Target, a protein adenylyltransferase: MPKIQSEELKKLKPKIVRILKKHNIAKAGIFGSYARGENKKKSDIDLLVRPPIGMGLEFIGMKLELEEKLHKKVDLVTYKYIHPQLKNQILKEEIKLI

Starting binder, a nanobody (VHH): EVKLVESGGGLVQPGGSLRLSCAASGFTYDYYTMGWYRQTPGKQRDLVADIDSGGYTNYGDSVKGRFTISRDNTKNTVYLQMNSLKPEDTAVYYCARLEYVEGQASVYWGQGTQVTVSS

Here is the predicted structure of the unmutated complex.
Amino acid sequence: MPKIQSEELKKLKPKIVRILKKHNIAKAGIFGSYARGENKKKSDIDLLVRPPIGMGLEFIGMKLELEEKLHKKVDLVTYKYIHPQLKNQILKEEIKLI
Amino acid sequence: EVKLVESGGGLVQPGGSLRLSCAASGFTYDYYTMGWYRQTPGKQRDLVADIDSGGYTNYGDSVKGRFTISRDNTKNTVYLQMNSLKPEDTAVYYCARLEYVEGQASVYWGQGTQVTVSS
Repeated sequence: MPKIQSEELKKLKPKIVRILKKHNIAKAGIFGSYARGENKKKSDIDLLVRPPIGMGLEFIGMKLELEEKLHKKVDLVTYKYIHPQLKNQILKEEIKLI
Repeated sequence: EVKLVESGGGLVQPGGSLRLSCAASGFTYDYYTMGWYRQTPGKQRDLVADIDSGGYTNYGDSVKGRFTISRDNTKNTVYLQMNSLKPEDTAVYYCARLEYVEGQASVYWGQGTQVTVSS
């Protein structure tokens, strides 16, 4: 079976995708507890994103907008900067959003 | 612990100029972006300008051609030269620094400095 998505994740995905597209993100996924179906009420949302070249501090604005709209802490990781020891795990569990 | 100290705000007439400074200390990472957001009461923060560790710059549409961001690497300080100031530039200007720590984005903010443009 493909990865099973919680009902909470199904509700969050459209909101996340809308905000990411507003900021011109063309590649993104979710990983961590939400991707594994292990999320709890207070779990952070872990997102992989590929920001467009030269996004600059707009990246901060995007993070803040996500946190405000989702009412949850959002951890943003770029595909380029994934910690090498975690890279295979994170990419294996990733659920594509964009 | 990363610390950002802003200075250079104040009161100025329309058409005037100000130069903001933001000095960073306590950081250990070479890959960063720094710049300013501004906020008026009851409104969302607007991105004003930023510069990264490689020298690439971005400007908000409303400030292009009037504001110039620059960096002095020896002082770990970023400067915002604001020319041709307009009343709509009135806001609290917050310095921000974006770093990546083990892949995760970390954001640091200054305390804010008031810029007021009025007759």

The site centred on a largely hydrophobic stretch of target helix carrying L57, F59 and I60. The nanobody covered this stretch and the preceding loop with its complementarity-determining regions (CDRs) and framework residues Y37, L47 and W109. CDR3 also ran along the target strand from L76 to T78 and reached the loop containing Y81 and H83. Residues are numbered sequentially along each chain, without an antibody numbering scheme. All structures and effects on binding were computed, reflecting a structure prediction model's assessment of the interface rather than any measurement.

## Mutant 1: E102Y

The CDR3 substitution E102Y gave a higher predicted affinity than the starting design. Both glutamate and tyrosine lay against target H83, but an aromatic ring probably offered the histidine a broader surface that was easier to desolvate. Binder Q104 also gained a contact with target V77. This mutant became the best design so far.

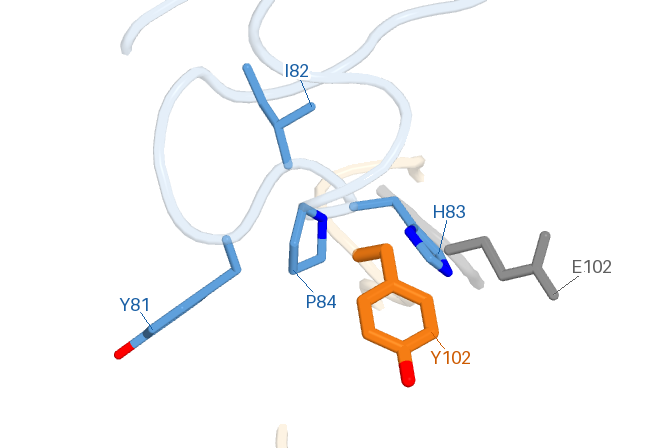
Binder substitution E102Y beside target Y81, I82, H83 and P84, with the old side chain in gray, the new one in orange and target residues in blue. Here and below, any dashes link polar atoms that lie close in one sampled model; some don't hold up in repeat predictions, and the text doesn't count them.

## Mutant 2: A96W and A105M

With A96W and A105M, both in CDR3, the design ranked far lower. Binder A96 had only grazed target L57 and I60, while A105 had rested on target F59 and formed a backbone hydrogen bond with L76. The mutant could not be placed reliably on the target. Crowding by the larger side chains was a plausible cause, although neither substitution could be singled out, and both were dropped.

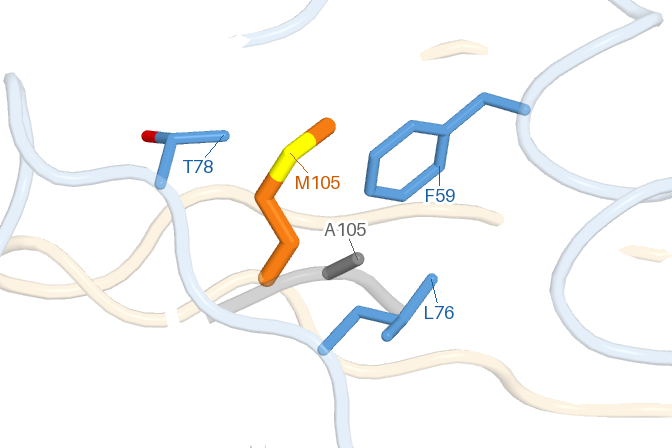
Binder substitution A105M with target F59, L76 and T78.

## Mutant 3: Q104Y

Q104Y, in CDR3, left predicted affinity essentially unchanged. Tyrosine met target V77 as glutamine had, suggesting that an aromatic ring added little against this part of the strand. The binder kept Q104.

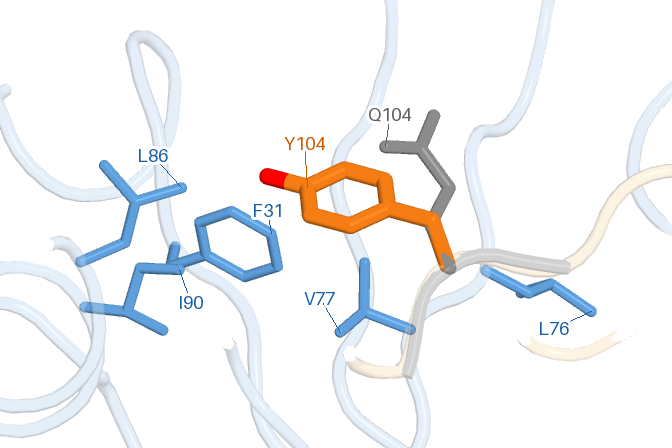
Binder substitution Q104Y with target F31, L76, V77, L86 and I90.

## Mutant 4: Y102N and G103A

The adjacent CDR3 substitutions Y102N and G103A were expected to reduce affinity sharply. Binder N102 left target H83 and only brushed Y81. The backbone of binder G103 had hydrogen-bonded to target T78 and Y81, whereas A103 simply lay against Y81 and I82. Binder Q104 also lost target V77. The loop appeared to have slipped from its backbone pairing, though the share of each substitution was unresolved. Neither was retained.

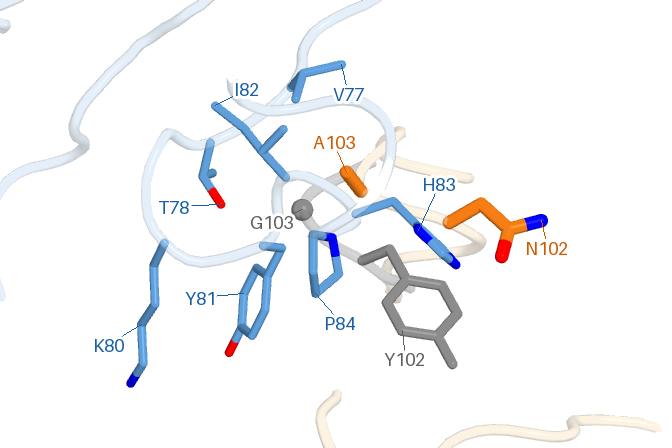
Binder substitutions Y102N and G103A with target V77, T78 and K80 to P84.

## Mutant 5: Y56E

The CDR2 mutant Y56E ranked about level with the best design so far. Tyrosine had rested against G54 in the target loop, and glutamate made no persistent contact in its place. That contact therefore seemed to contribute little. The substitution was not adopted.

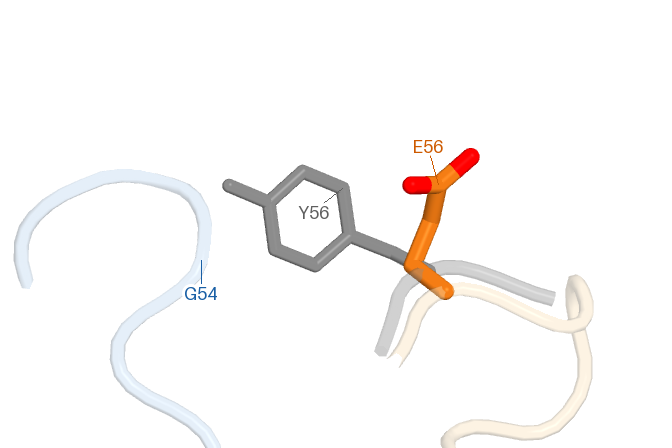
Binder substitution Y56E near target G54.

## Mutant 6: G35N and D50G

Combining G35N in CDR1 with D50G in CDR2 made the nanobody much less likely to bind, by the model. Binder G35 had lain just within reach of target L57. Binder D50 had contacted target G56 and L57 and hydrogen-bonded to the L57 backbone. No dependable binding geometry emerged for the mutant. Loss of the carboxylate, added bulk near L57, or both could have been responsible, and the pair was discarded.

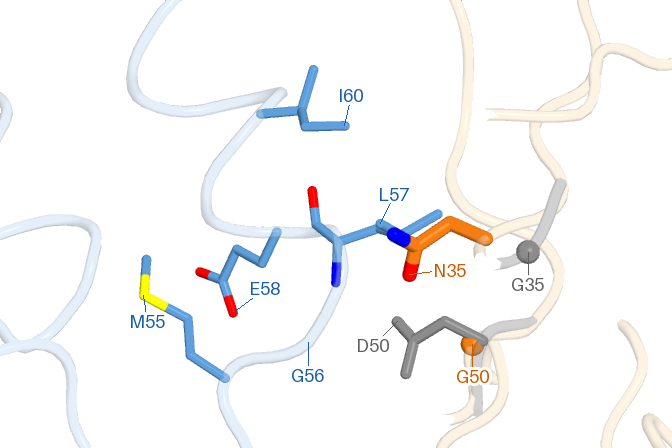
Binder substitutions G35N and D50G, laid onto the earlier design's pose, with target M55 to E58 and I60.

## Mutant 7: Y102N

Y102N on its own lowered predicted affinity. Asparagine still touched target H83, but a hydrogen bond from the binder's G103 backbone to target T78 disappeared, as did the contact between binder Q104 and target V77. Tyrosine, which was kept, may thus have helped to seat its CDR3 neighbours. The penalty was smaller than in mutant 4, implying that G103A had added a cost there.

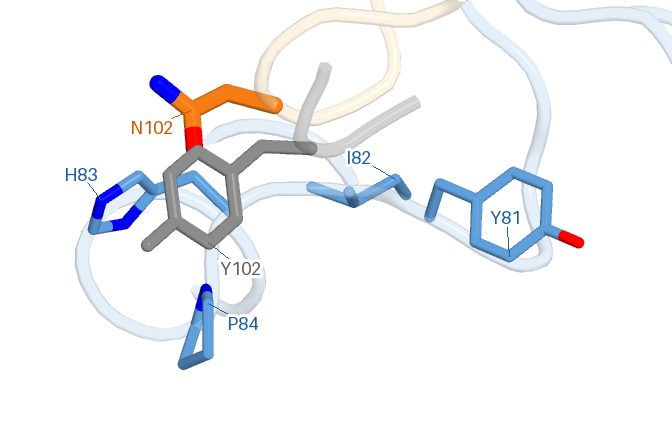
Binder substitution Y102N beside target Y81 to P84.

## Mutant 8: Y102G and A105G

Introducing glycines into CDR3 through Y102G and A105G produced a much lower rank. Binder G102 formed a backbone hydrogen bond with target H83, and G105 preserved the one with target L76. However, side-chain packing against target H83 and F59 was gone, and binder Q104 no longer reached target V77. Backbone bonds apparently could not offset the lost surface and the probable extra flexibility of this pair, which was set aside.

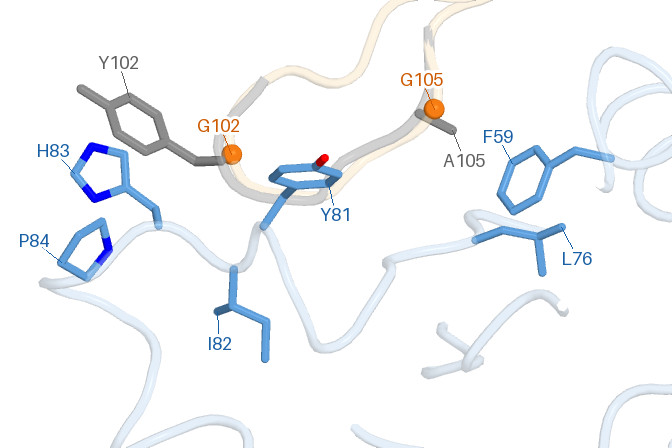
Binder substitutions Y102G and A105G with target F59, L76 and Y81 to P84.

## Mutant 9: D50K

The charge reversal D50K, in CDR2, was expected to reduce affinity greatly, and the model found no convincing arrangement of the complex. Aspartate had bonded to the backbone of target L57 at the start of the helix, where exposed amide groups and the helix dipole generally favor a negatively charged acceptor. Lysine, longer and positively charged, presumably could not fill that role. D50 stayed in place.

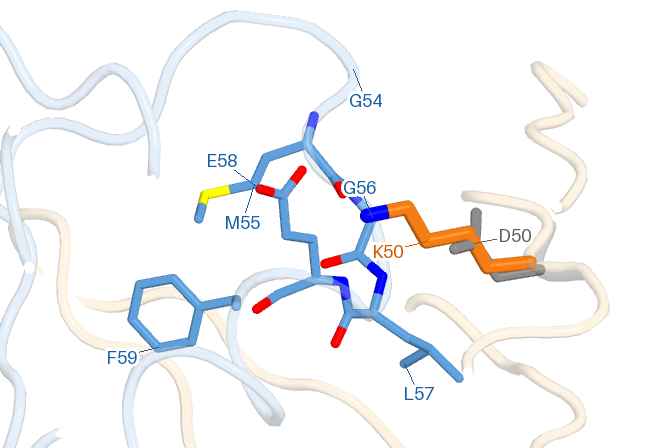
Binder substitution D50K, laid onto the earlier design's pose, with target G54 to F59.

## Mutant 10: Y56R and Q104R

With Y56R in CDR2 and Q104R in CDR3, predicted affinity was higher. Binder R104 maintained the contact with target V77 and added a salt bridge to D75 on the same strand. Binder R56 only skimmed target I53 and G54, where tyrosine had lain against G54. The salt bridge was the likelier explanation, but neither substitution was tested alone. Both joined E102Y in the best design so far.

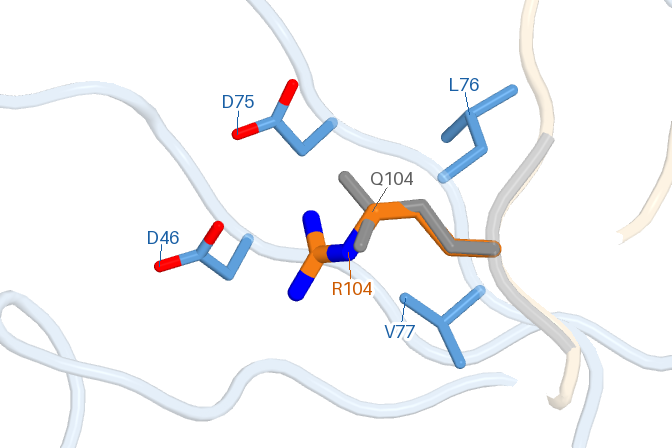
Binder substitution Q104R with target D46, D75, L76 and V77.

## Mutant 11: A105F

The CDR3 mutant A105F ranked far below the best design so far. Phenylalanine kept alanine's contact with target F59 and its backbone bond to L76, and added packing against L76 and T78. Meanwhile, binder G103 lost a hydrogen bond to target T78. The ring may have wedged CDR3 away from the strand, so that the extra contact came at the expense of fit. Alanine was retained.

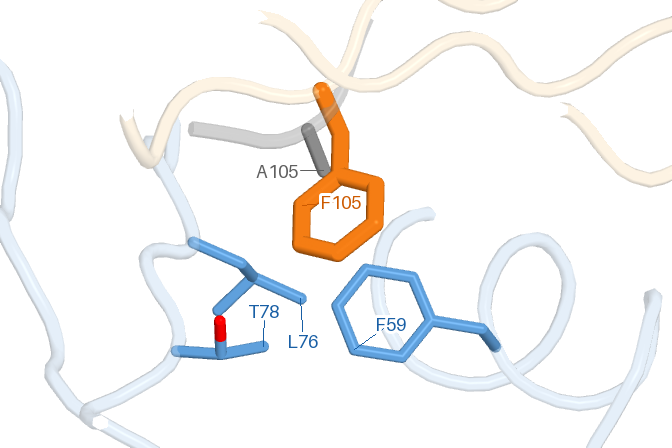
Binder substitution A105F among target F59, L76 and T78.

## Mutant 12: N58D and Y102G

Pairing N58D in CDR2 with Y102G in CDR3 led to a much lower predicted affinity. Binder N58 had hydrogen-bonded to the backbone of target G54. Aspartate, which lacks the amide donor, made no lasting contact. Binder Y102 had by now been resting on both H83 and P84 of the target, whereas glycine scarcely reached that loop, and binder G103 again lost a bond to target T78. Either substitution could have contributed, and neither was carried forward.

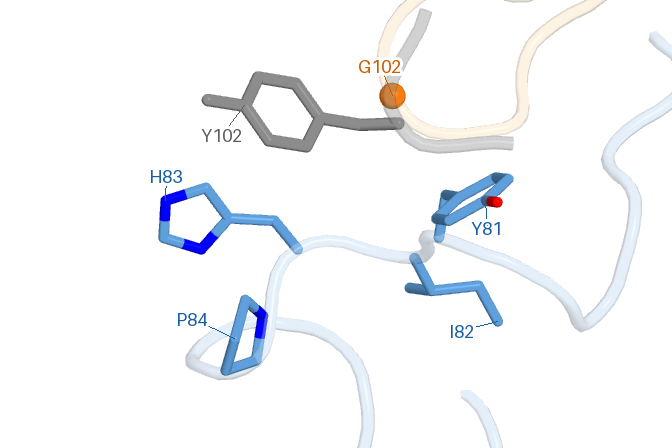
Binder substitution Y102G beside target Y81 to P84.

## Mutant 13: G35V and R56M

G35V in CDR1, together with R56M in CDR2, left the design far less likely to bind according to the model. The original residues had made only glancing contacts, G35 with target L57 and R56 with target I53 and G54, and the mutant's placement was too uncertain to assign new ones. Since binder position 56 had tolerated quite different side chains, crowding by valine near target L57 was the more plausible cause. Both substitutions were rejected.

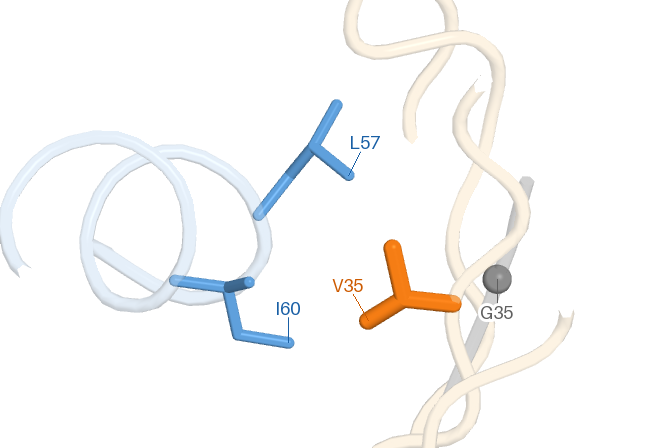
Binder substitution G35V with target L57 and I60.

## Mutant 14: G35I and Y102W

G35I in CDR1 and Y102W in CDR3 were jointly expected to reduce affinity substantially. Tryptophan covered target H83 and P84 as tyrosine had. Isoleucine pressed against target G56 and L57, but binder T33 lost both of those residues, and binder Y37 lost its hydrogen bond to the L57 backbone. This pattern suggested that bulk at position 35 displaced the start of the helix, although a cost from tryptophan could not be excluded. The pair was not kept.

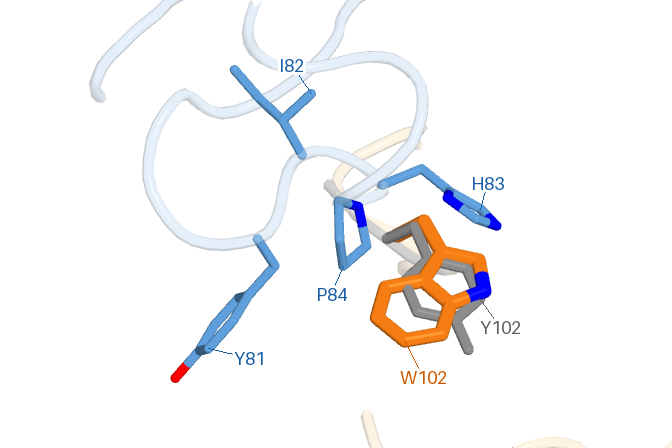
Binder substitution Y102W beside target Y81 to P84.

## Mutant 15: Y29S

Y29S, in CDR1, made no appreciable difference to the ranking. Neither tyrosine nor serine engaged the target consistently, as expected for a position outside the interface. The best design so far kept Y29.

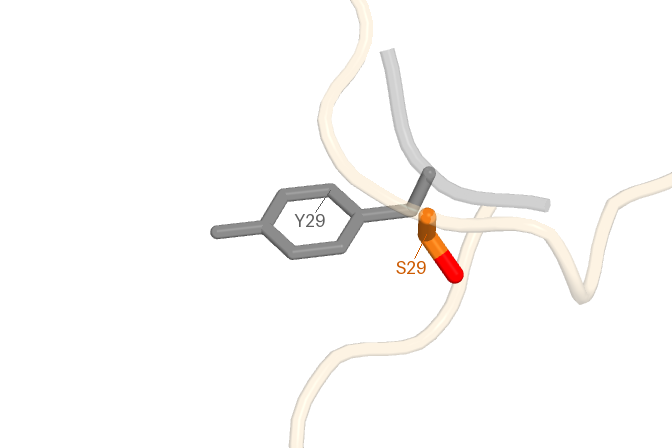
Binder substitution Y29S, with no target residue close enough to be drawn.

## Mutant 16: G103Y

After the CDR3 substitution G103Y, predicted affinity was far lower. Tyrosine contacted target V77, but the hydrogen bonding between glycine's backbone and target T78 was lost. Binder R104 gave up target V77 and binder Y102 gave up target P84, while binder Y100 gained target Y81. As with alanine in mutant 4, a side chain here seemed to prevent close backbone pairing, and glycine was retained.

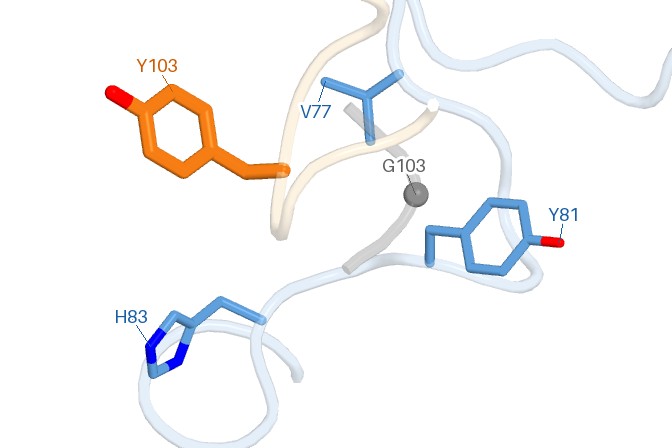
Binder substitution G103Y, with the old binder laid onto the new pose, near target V77, Y81 and H83.

## The best design and the requirements of the site

Mutant 10, carrying Y56R, E102Y and Q104R, was the best design overall. It ranked far higher than the start, and its interface was predicted with confidence.

Its sequence: EVKLVESGGGLVQPGGSLRLSCAASGFTYDYYTMGWYRQTPGKQRDLVADIDSGGRTNYGDSVKGRFTISRDNTKNTVYLQMNSLKPEDTAVYYCARLEYVYGRASVYWGQGTQVTVSS

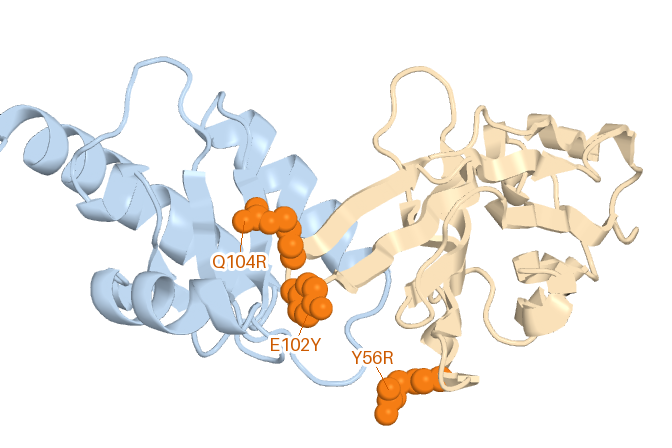
The whole final complex, with the target in pale blue, the binder in pale orange and side chains that differ from the start as orange spheres.

At the target helix, the predictions favored hydrophobic cover combined with polar contacts to the backbone. Binder T33, Y37 and L47 surrounded target L57, while binder L98, Y100, V107 and W109 covered target F59 and I60, although none of these binder positions was varied. Aspartate was favored at binder position 50, bonding to the L57 backbone. Glycine at 35 and asparagine at 58 also appeared preferable, on evidence from double mutants only.

Along the target strand and the following loop, the predictions favored a closely fitted CDR3: tyrosine at 102 against target H83 and P84, glycine at 103 for backbone pairing with T78, arginine at 104 within reach of D75, and a small alanine at 105 against F59. Binder positions 29 and 56 appeared permissive. The changes to avoid were added bulk at 103, 105 and probably 35, a small side chain at 102, and loss or reversal of the negative charge at 50.